The chemical problem at this site is how to cover hydrophobic side chains on a helix and neighboring strands while also satisfying the polar backbone of the loops around them. The target is a DUF1488 family protein from Rhodoferax, and the binder is a nanobody (VHH). All structures and binding effects here are computed and would need experiments to confirm them.

Target sequence: MTDLAIENIRIDAEIGDGVLFTTDVHGVSLRFFVSRQTLGDLERSFLADNHDMLASFERQRDKVKRAVLTTLKFGTSHNITFLQADFFH

Starting nanobody: QVQLQESGGGLVQPGSSLRLSCAASGFTFEDYFMHWVRQAPGKGPEWVSIITGRGGNANYATSVKGRFSISRDNPSKTLYLQMNSLRPEDSAVYYCARLAFYLSSGTLYIEIDYRGQGTQVTVSS

Here is the predicted structure of the unmutated complex.
């Protein structure tokens, strides 16, 4: 049994308007992205800037972990997995 | 019911190659990360290699990197381990294992939830 951490949390405009992060599964680095809009919708809040977006991400880490769990059941097919709103159920 | 059956082991000389196969049934194979684990006599289990469900990413233990290659064929529900340049220290029972992810008390975990009966690999002069 191995604890999977959310790591390397950052914003990269080349990827999109949102938060990029990773988790490591036995040396396989899986990359994820969640949009500003999704984070705001989950909190029913307007996220005005990057600071608000990162703070929202930190408040919502548990929900992000649930979305990651859902995605891991389908596997990853590309460099970055985009966490859609329906993954947060 | 979940079933995993390894095959392809044997007795070989150092420097030889072997290809192990693992036939999977009873689950949606392509949804799961798969693992090769080995256990030598008198030692604990050692992870060897991991592959994602769709086969896009893989990784290896340092001791086998560059010599072993994991792959999968999702239509045939089969996992493979190509083992090249075999050494006596590679001698072990090799197990095919399914990985599961779960969330408990705010922590995301990974564990082996099913493994096969194993196939013996012996590398000896």
């Amino acid at each position: 049994m191995t604890d999977l951490a959310i790591e390397n949390i950052r914003i990269d405009a080349e990827i999109g308007d949102g938060v990029l992060f990773t988790t490591d599964v036995h040396g396989v680095s899986l990359r994820f992205f969640v949009s500003r809009q999704t984070l705001g919708d989950l909190e029913r809040s307007f996220l005005a800037d990057n600071h608000d977006m990162l703070a929202s991400f930190e408040r919502q880490r548990d929900k992000v972990k649930r979305a990651v769990l859902t995605t891991l059941k389908f596997g990853t097919s590309h460099n970055i997995t985009f966490l859609q709103a329906d993954f947060f159920h | 019911q979940v079933q995993l059956q390894e095959s392809g082991g044997g007795l070989v000389q150092p420097g030889s190659s072997l290809r192990l196969s693992c036939a999977a049934s009873g689950f949606t194979f392509e949804d799961y990360f798969m693992h090769w684990v080995r256990q030598a006599p008198g030692k604990g289990p050692e992870w060897v290699s991991i592959i994602t469900g769709r086969g896009g990413n893989a990784n290896y233990a340092t001791s086998v990197k560059g010599r072993f290659s994991i792959s999968r064929d999702n239509p045939s529900k089969t996992l493979y381990l190509q083992m090249n340049s075999l050494r006596p220290e590679d001698s072990a029972v090799y197990y095919c294992a399914r990985l599961a992810f779960y969330l408990s008390s705010g922590t995301l975990y990974i564990e082996i939830d099913y493994r096969g009966q194993g196939t013996q690999v012996t590398v000896s002069s």

Numbering runs sequentially along each chain, without an antibody scheme. In the starting model, the binder's CDR3 lies along the target's N-terminus and the helix bearing Lys65, Leu69 and Leu72. CDR1 and CDR2 cover target residues Val25 to Leu30 and reach toward Gly75. Each trial modifies the working design, meaning the best one so far, and is compared with it.

## Trial 1: Ile50Tyr, Tyr102Leu and Leu108Val

Together, Ile50Tyr, Tyr102Leu and Leu108Val reduce predicted binding. Beforehand, binder Ile50 in CDR2 rests on target Val25 and His26. In CDR3, Tyr102 only grazes target Leu69, while Leu108 contacts target Leu4 and Leu69. The variant cannot be placed reliably, so its contacts are unknown. Crowding at position 50 or lost reach at 108 is plausible, but the effects cannot be separated. The starting sequence remains the working design.

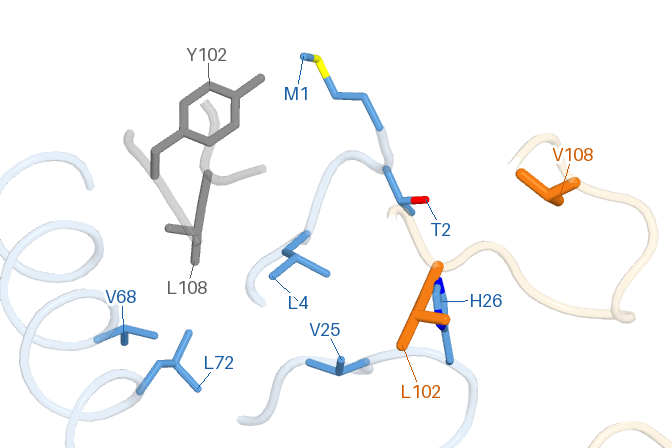
Leu108Val and Tyr102Leu overlaid on the earlier pose, with old side chains gray, new ones orange, and target residues including Leu4, Val68 and Leu72 blue. Dashes in these pictures mark polar contacts in a single prediction; the description keeps to bonds found in a majority of the models.

## Trial 2: Asp31Asn

Asp31Asn in CDR1 is computed to be favorable and is carried forward. The aspartate only brushes target Leu72, Lys73 and Phe74, whereas the asparagine settles against Phe74, although binder Phe33 loses contact with target Leu72. A neutral amide is easier to withdraw from water than a carboxylate, which may explain why it suits an aromatic neighbor.

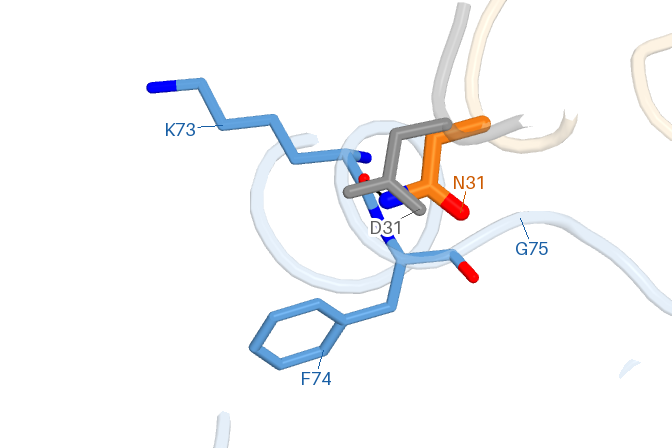
Asp31Asn beside target Lys73, Phe74 and Gly75.

## Trial 3: Phe33Asn

With Phe33Asn, the nanobody is predicted to bind much more weakly. This CDR1 ring covers target Val25 and Leu30, both strand residues, and the variant has no dependable modelled pose. A small polar amide is probably a poor cover for that hydrophobic patch, so Phe33 stays.

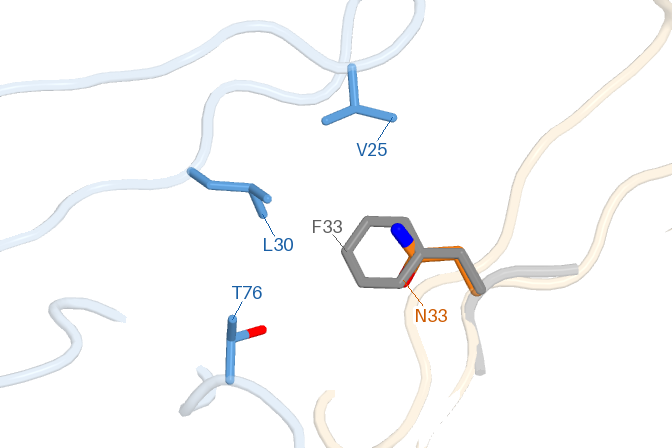
Phe33Asn overlaid on the earlier pose, with target Val25, Leu30 and Thr76.

## Trial 4: Phe101Val

Phe101Val in CDR3 gives a poorer predicted binder and is dropped. In the working design, the ring spans target Leu4 and Leu72. Valine keeps Leu72 and picks up Leu69 but no longer reaches Leu4, suggesting that it is too short to bridge the helix and the N-terminal segment. Contacts gained by binder Asn31, Phe33 and Arg54 do not make up the difference.

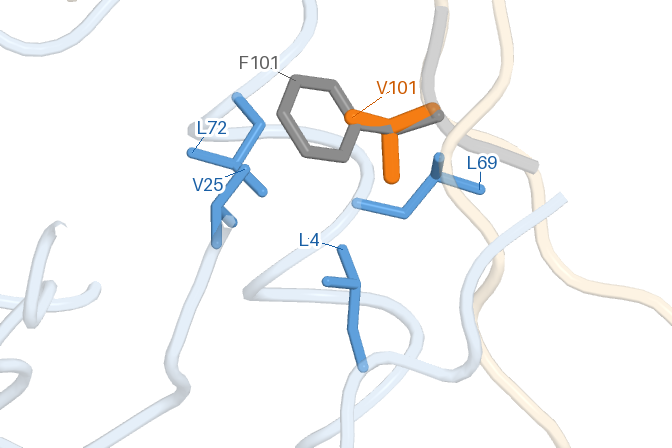
Phe101Val among target Leu4, Val25, Leu69 and Leu72.

## Trial 5: Ile110Tyr

Ile110Tyr greatly improves predicted binding and joins the working design. The CDR3 isoleucine lies against target Thr2 and Leu4 and makes a backbone-to-backbone hydrogen bond with Thr2. Tyrosine preserves all of this, extends to target Val25 and hydrogen bonds to the backbone of target His26. The likely advantage is that the ring covers more nonpolar surface while delivering its hydroxyl to a polar partner.

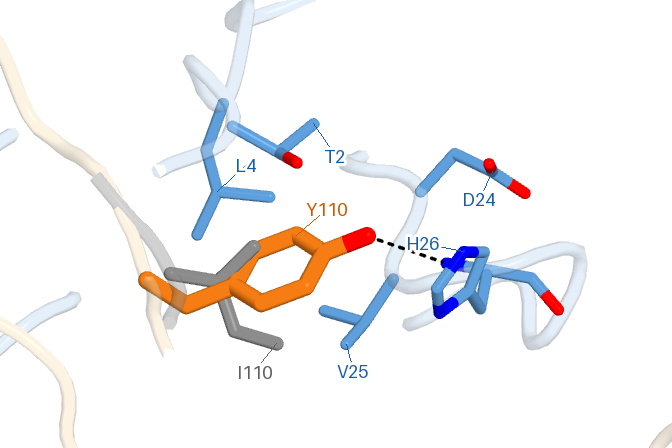
Ile110Tyr with target Thr2, Leu4, Val25 and His26.

## Trial 6: Ala58Val

After Ala58Val in CDR2, predicted binding is essentially unchanged. Either side chain makes only glancing contact with target Val28, so the added hydrophobic bulk seems to find nothing useful to cover. The working design keeps alanine.

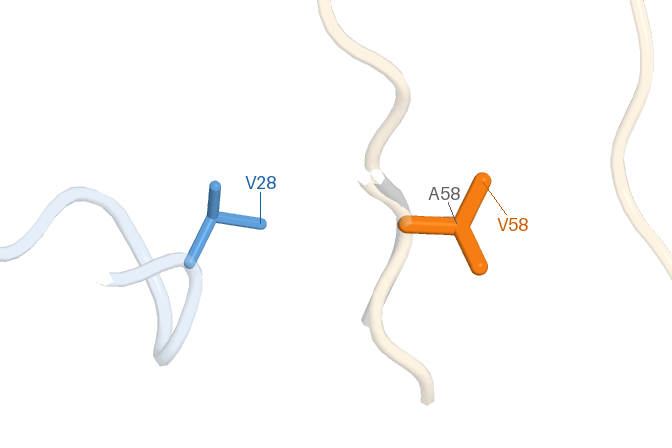
Ala58Val near target Val28.

## Trial 7: Phe101Met

Phe101Met is computed to be strongly unfavorable and is not kept. The phenylalanine now sits among target Leu4, Val25 and Leu72, while the methionine variant yields no trustworthy pose. Since methionine is also hydrophobic, shape and rigidity may matter here, and a flexible chain could be a poor substitute for a flat ring.

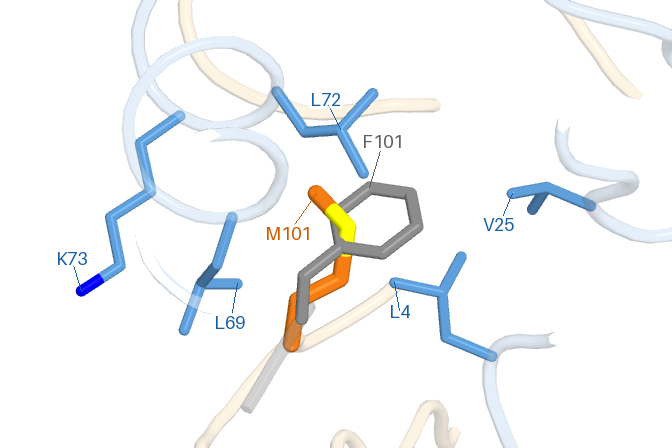
Phe101Met with target Leu4, Val25, Leu69 and Leu72.

## Trial 8: Phe101Val, Gly106Asp and Tyr109His

Combining Phe101Val, Gly106Asp and Tyr109His in CDR3 makes a far poorer predicted binder, and the set is discarded. In the working design, Phe101 occupies its hydrophobic patch, the Gly106 backbone hydrogen bonds to target Lys65, and binder Tyr109 rests on target Met1. The variant's placement is too uncertain to read new contacts. Phe101Val probably contributes, given its earlier result alone, but the shares of the other mutations are unknown.

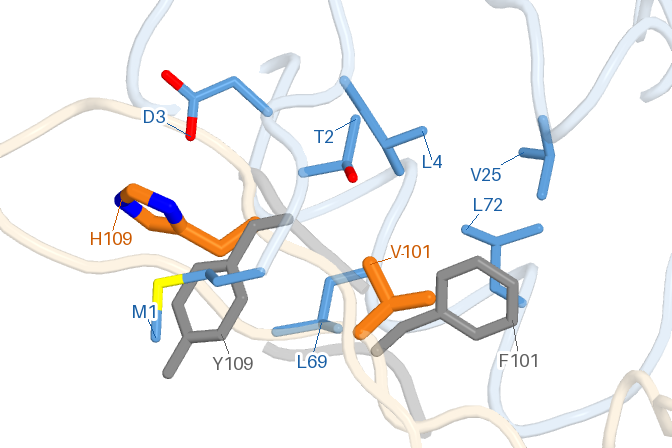
Phe101Val and Tyr109His with target Met1 to Leu4, Val25, Leu69 and Leu72.

## Trial 9: Leu108His

Leu108His sharply reduces predicted binding, so leucine stays. This CDR3 residue pairs its backbone with that of target Leu4 and nestles against target Leu4, Val68 and Leu69. No reliable pose emerges with histidine. Its polar ring presumably fits badly among aliphatic side chains, which offer its nitrogens no hydrogen bond partners.

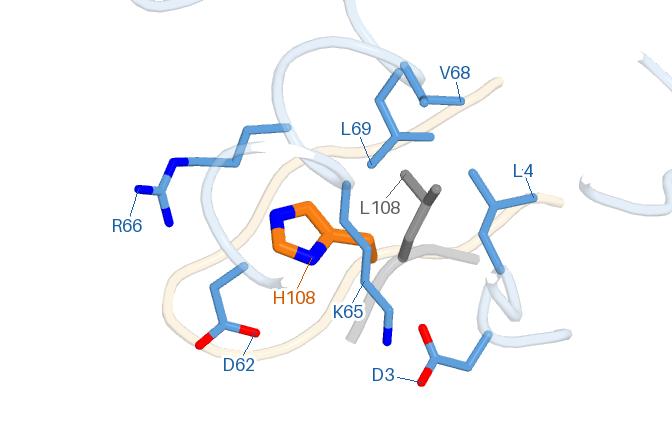
Leu108His with target Leu4, Lys65, Val68 and Leu69.

## Trial 10: Phe101Asn

The Phe101Asn variant is predicted to bind far more weakly and is set aside. It gives up the ring that contacts target Leu4, Val25 and Leu72, and it cannot be positioned with confidence. Asparagine is both shorter and polar, so it would probably leave this patch poorly covered and be costly to bury.

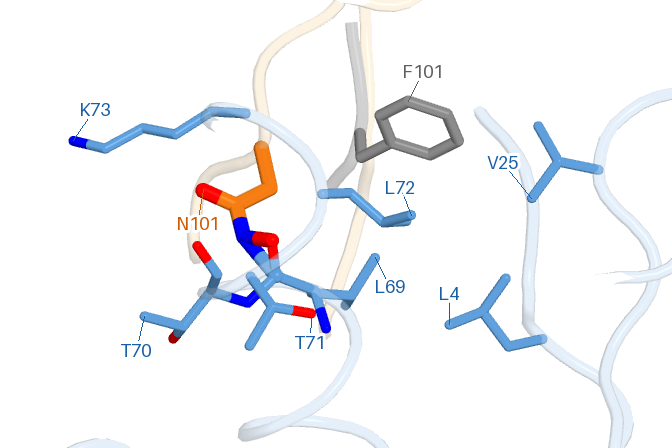
Phe101Asn with target Leu4, Val25 and Leu69 to Lys73.

## Trial 11: Gly55Asn, Asn57Leu and Gly106Asn

With Gly55Asn, Asn57Leu and Gly106Asn, predicted binding is improved, and all three enter the working design. In CDR2, Gly55 has no stable target contact, but Asn55 pairs its backbone with that of target Thr76, touches Ser77 and hydrogen bonds to the backbone of His78. Binder Leu57 keeps the contact with target Val28, now with matching nonpolar chemistry. In CDR3, Asn106 retains the backbone hydrogen bond to target Lys65.

Binder Phe33 and Arg54 also gain contact with target Gly75, and Arg54 with Ser77. Closer engagement of this target loop is a reasonable explanation, though no single mutation can be credited.

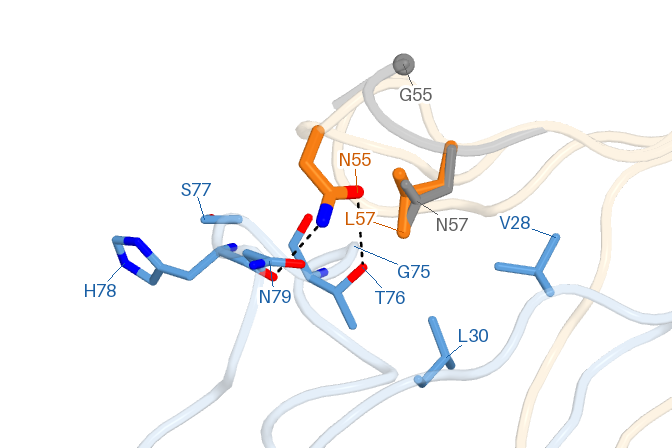
Gly55Asn and Asn57Leu, with the old binder overlaid on the new pose, beside target Val28, Leu30 and Gly75 to Asn79.

## Trial 12: Phe33Tyr, His35Thr and Asn106Glu

The set Phe33Tyr, His35Thr and Asn106Glu is computed to be unfavorable and is not adopted. Tyr33 still covers target Val25 and Leu30, adds Leu72 and hydrogen bonds to the Thr76 backbone. Also in CDR1, Thr35 loses the contact that histidine makes with target His26. Binder Glu106 keeps the backbone bond to target Lys65.

CDR2 gains hydrogen bonds to target Ser77, but binder Gly53 and Asn55 lose their backbone pairing with target Gly75 and Thr76, respectively. These losses and the missing His26 contact may outweigh the new bonds.

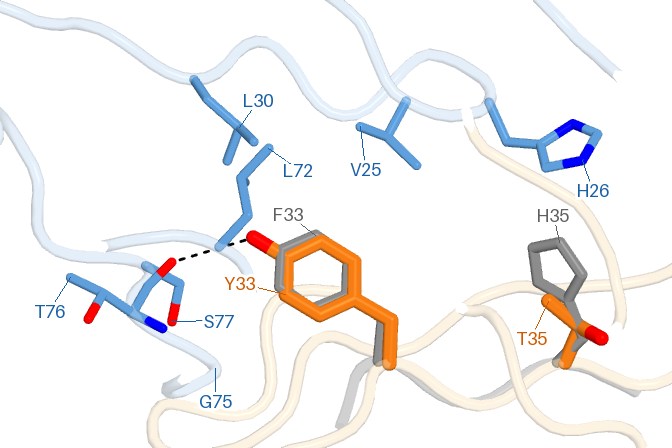
Phe33Tyr and His35Thr with target Val25, His26, Leu30, Leu72 and Gly75 to Ser77.

## Trial 13: Phe101Tyr

Phe101Tyr produces a much poorer predicted binder, and phenylalanine is retained. Tyrosine still contacts target Leu4 and Leu72 but loses Val25. In CDR1, Asn31 loses its backbone bond to target Gly75, and binder Phe33 parts from target Gly75 and Thr76. The added hydroxyl has no evident target partner, and accommodating it may shift the binder enough to disturb a neighboring loop.

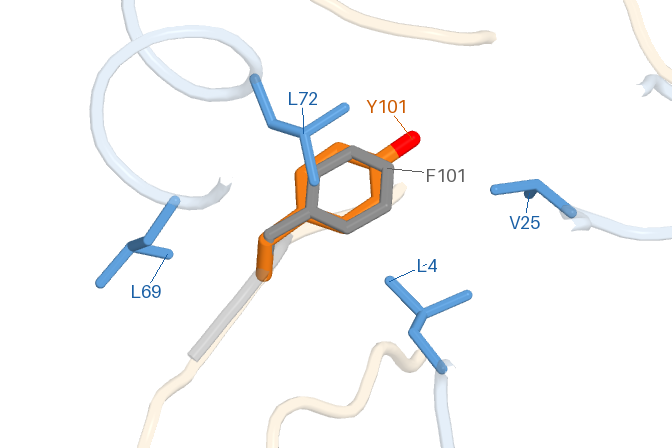
Phe101Tyr among target Leu4, Val25, Leu69 and Leu72.

## Trial 14: Phe33Trp, Thr107Ser and Tyr109Lys

When Phe33Trp, Thr107Ser and Tyr109Lys are made together, predicted binding is greatly reduced, and none is kept. Trp33 holds target Val25 and Leu30 but exchanges Gly75 and Thr76 for Val28 and Leu72. In CDR3, Ser107 retains little of threonine's contact with target Asp3, while Lys109 stays on target Met1 and forms a salt bridge with Asp3.

Elsewhere, binder Asn31 and Gly53 lose their backbone bonds to target Gly75, and binder Ile50 loses target Val25. The bulkier indole may push the Gly75 loop away, although this trial does not isolate it.

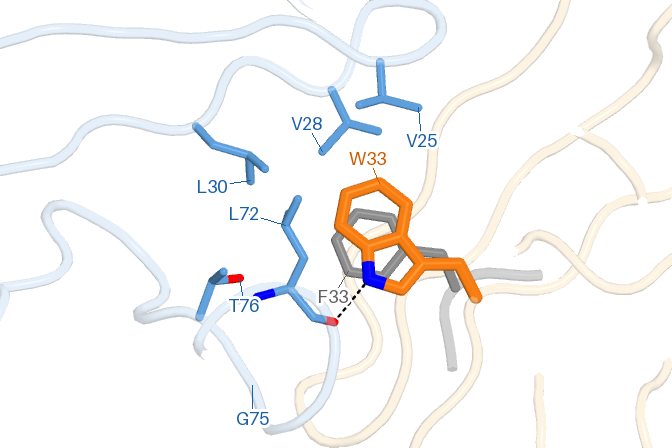
Phe33Trp with target Val25, Val28, Leu30, Leu72, Gly75 and Thr76.

## Trial 15: Tyr109Val

A nanobody carrying Tyr109Val is predicted to bind more weakly, so tyrosine stays. The ring rests on target Met1, whereas valine touches Met1, Thr2 and Asp3. Other CDR3 contacts shift too: Leu103 trades target Lys65 for Leu69, Tyr102 reaches target Met1, and Asn106 hydrogen bonds to target Asp62. These contacts do not readily explain the result, though an aromatic face may suit methionine better than valine does.

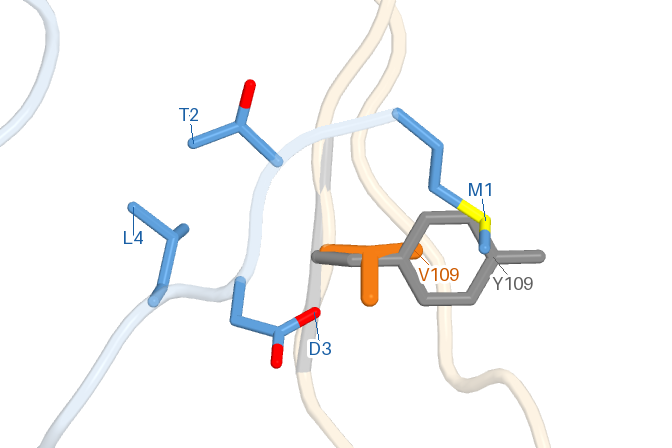
Tyr109Val beside target Met1, Thr2, Asp3 and Leu4.

## Trial 16: Tyr102Ile

Tyr102Ile is computed to be unfavorable and is left out. Both side chains merely skim target Leu69, so direct contacts offer no explanation. The tyrosine might instead support the conformation of CDR3.

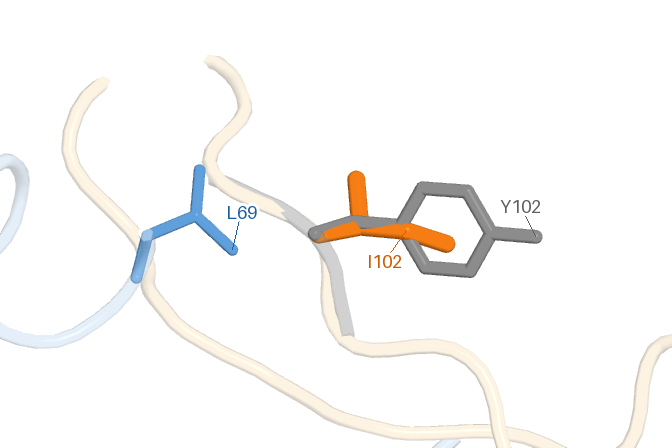
Tyr102Ile near target Leu69.

## What the predictions favor

The best design overall is the one from trial 11, carrying Asp31Asn, Gly55Asn, Asn57Leu, Gly106Asn and Ile110Tyr. It is predicted to bind much more tightly than the start, with a confidently modelled interface.

Final nanobody: QVQLQESGGGLVQPGSSLRLSCAASGFTFENYFMHWVRQAPGKGPEWVSIITGRNGLANYATSVKGRFSISRDNPSKTLYLQMNSLRPEDSAVYYCARLAFYLSSNTLYYEIDYRGQGTQVTVSS

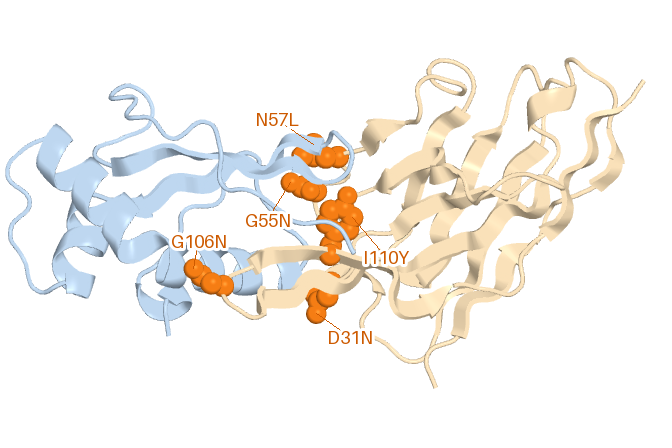
The whole final complex, with the target pale blue, the binder pale orange and side chains that differ from the start as orange spheres.

The predictions favor a closely fitted hydrophobic center. Binder Phe101 bridges target Leu4, Val25 and Leu72 and outperforms every replacement tried. Binder Phe33 covers target Val25 and Leu30, and binder Leu108 supplies an aliphatic side chain for target Leu4, Val68 and Leu69. At binder position 110, tyrosine is preferred, combining packing with a hydrogen bond to target His26.

Around that center, the models favor backbone hydrogen bonds from CDR3 to target Thr2 and Leu4, and from CDR1 and CDR2 to the target's Gly75 loop. On the binder, they prefer neutral Asn31, tyrosines at 102 and 109, and Asn55, Leu57 and Asn106 as a group.

They argue against small polar residues at binder positions 33 and 101, histidine at 108, and even an added hydroxyl at 101. Larger aromatics at 33 also look doubtful, though they are tested only in combinations. Above all, be wary of gaining a hydrogen bond or salt bridge at the expense of the central packing or the backbone pairing around target Gly75.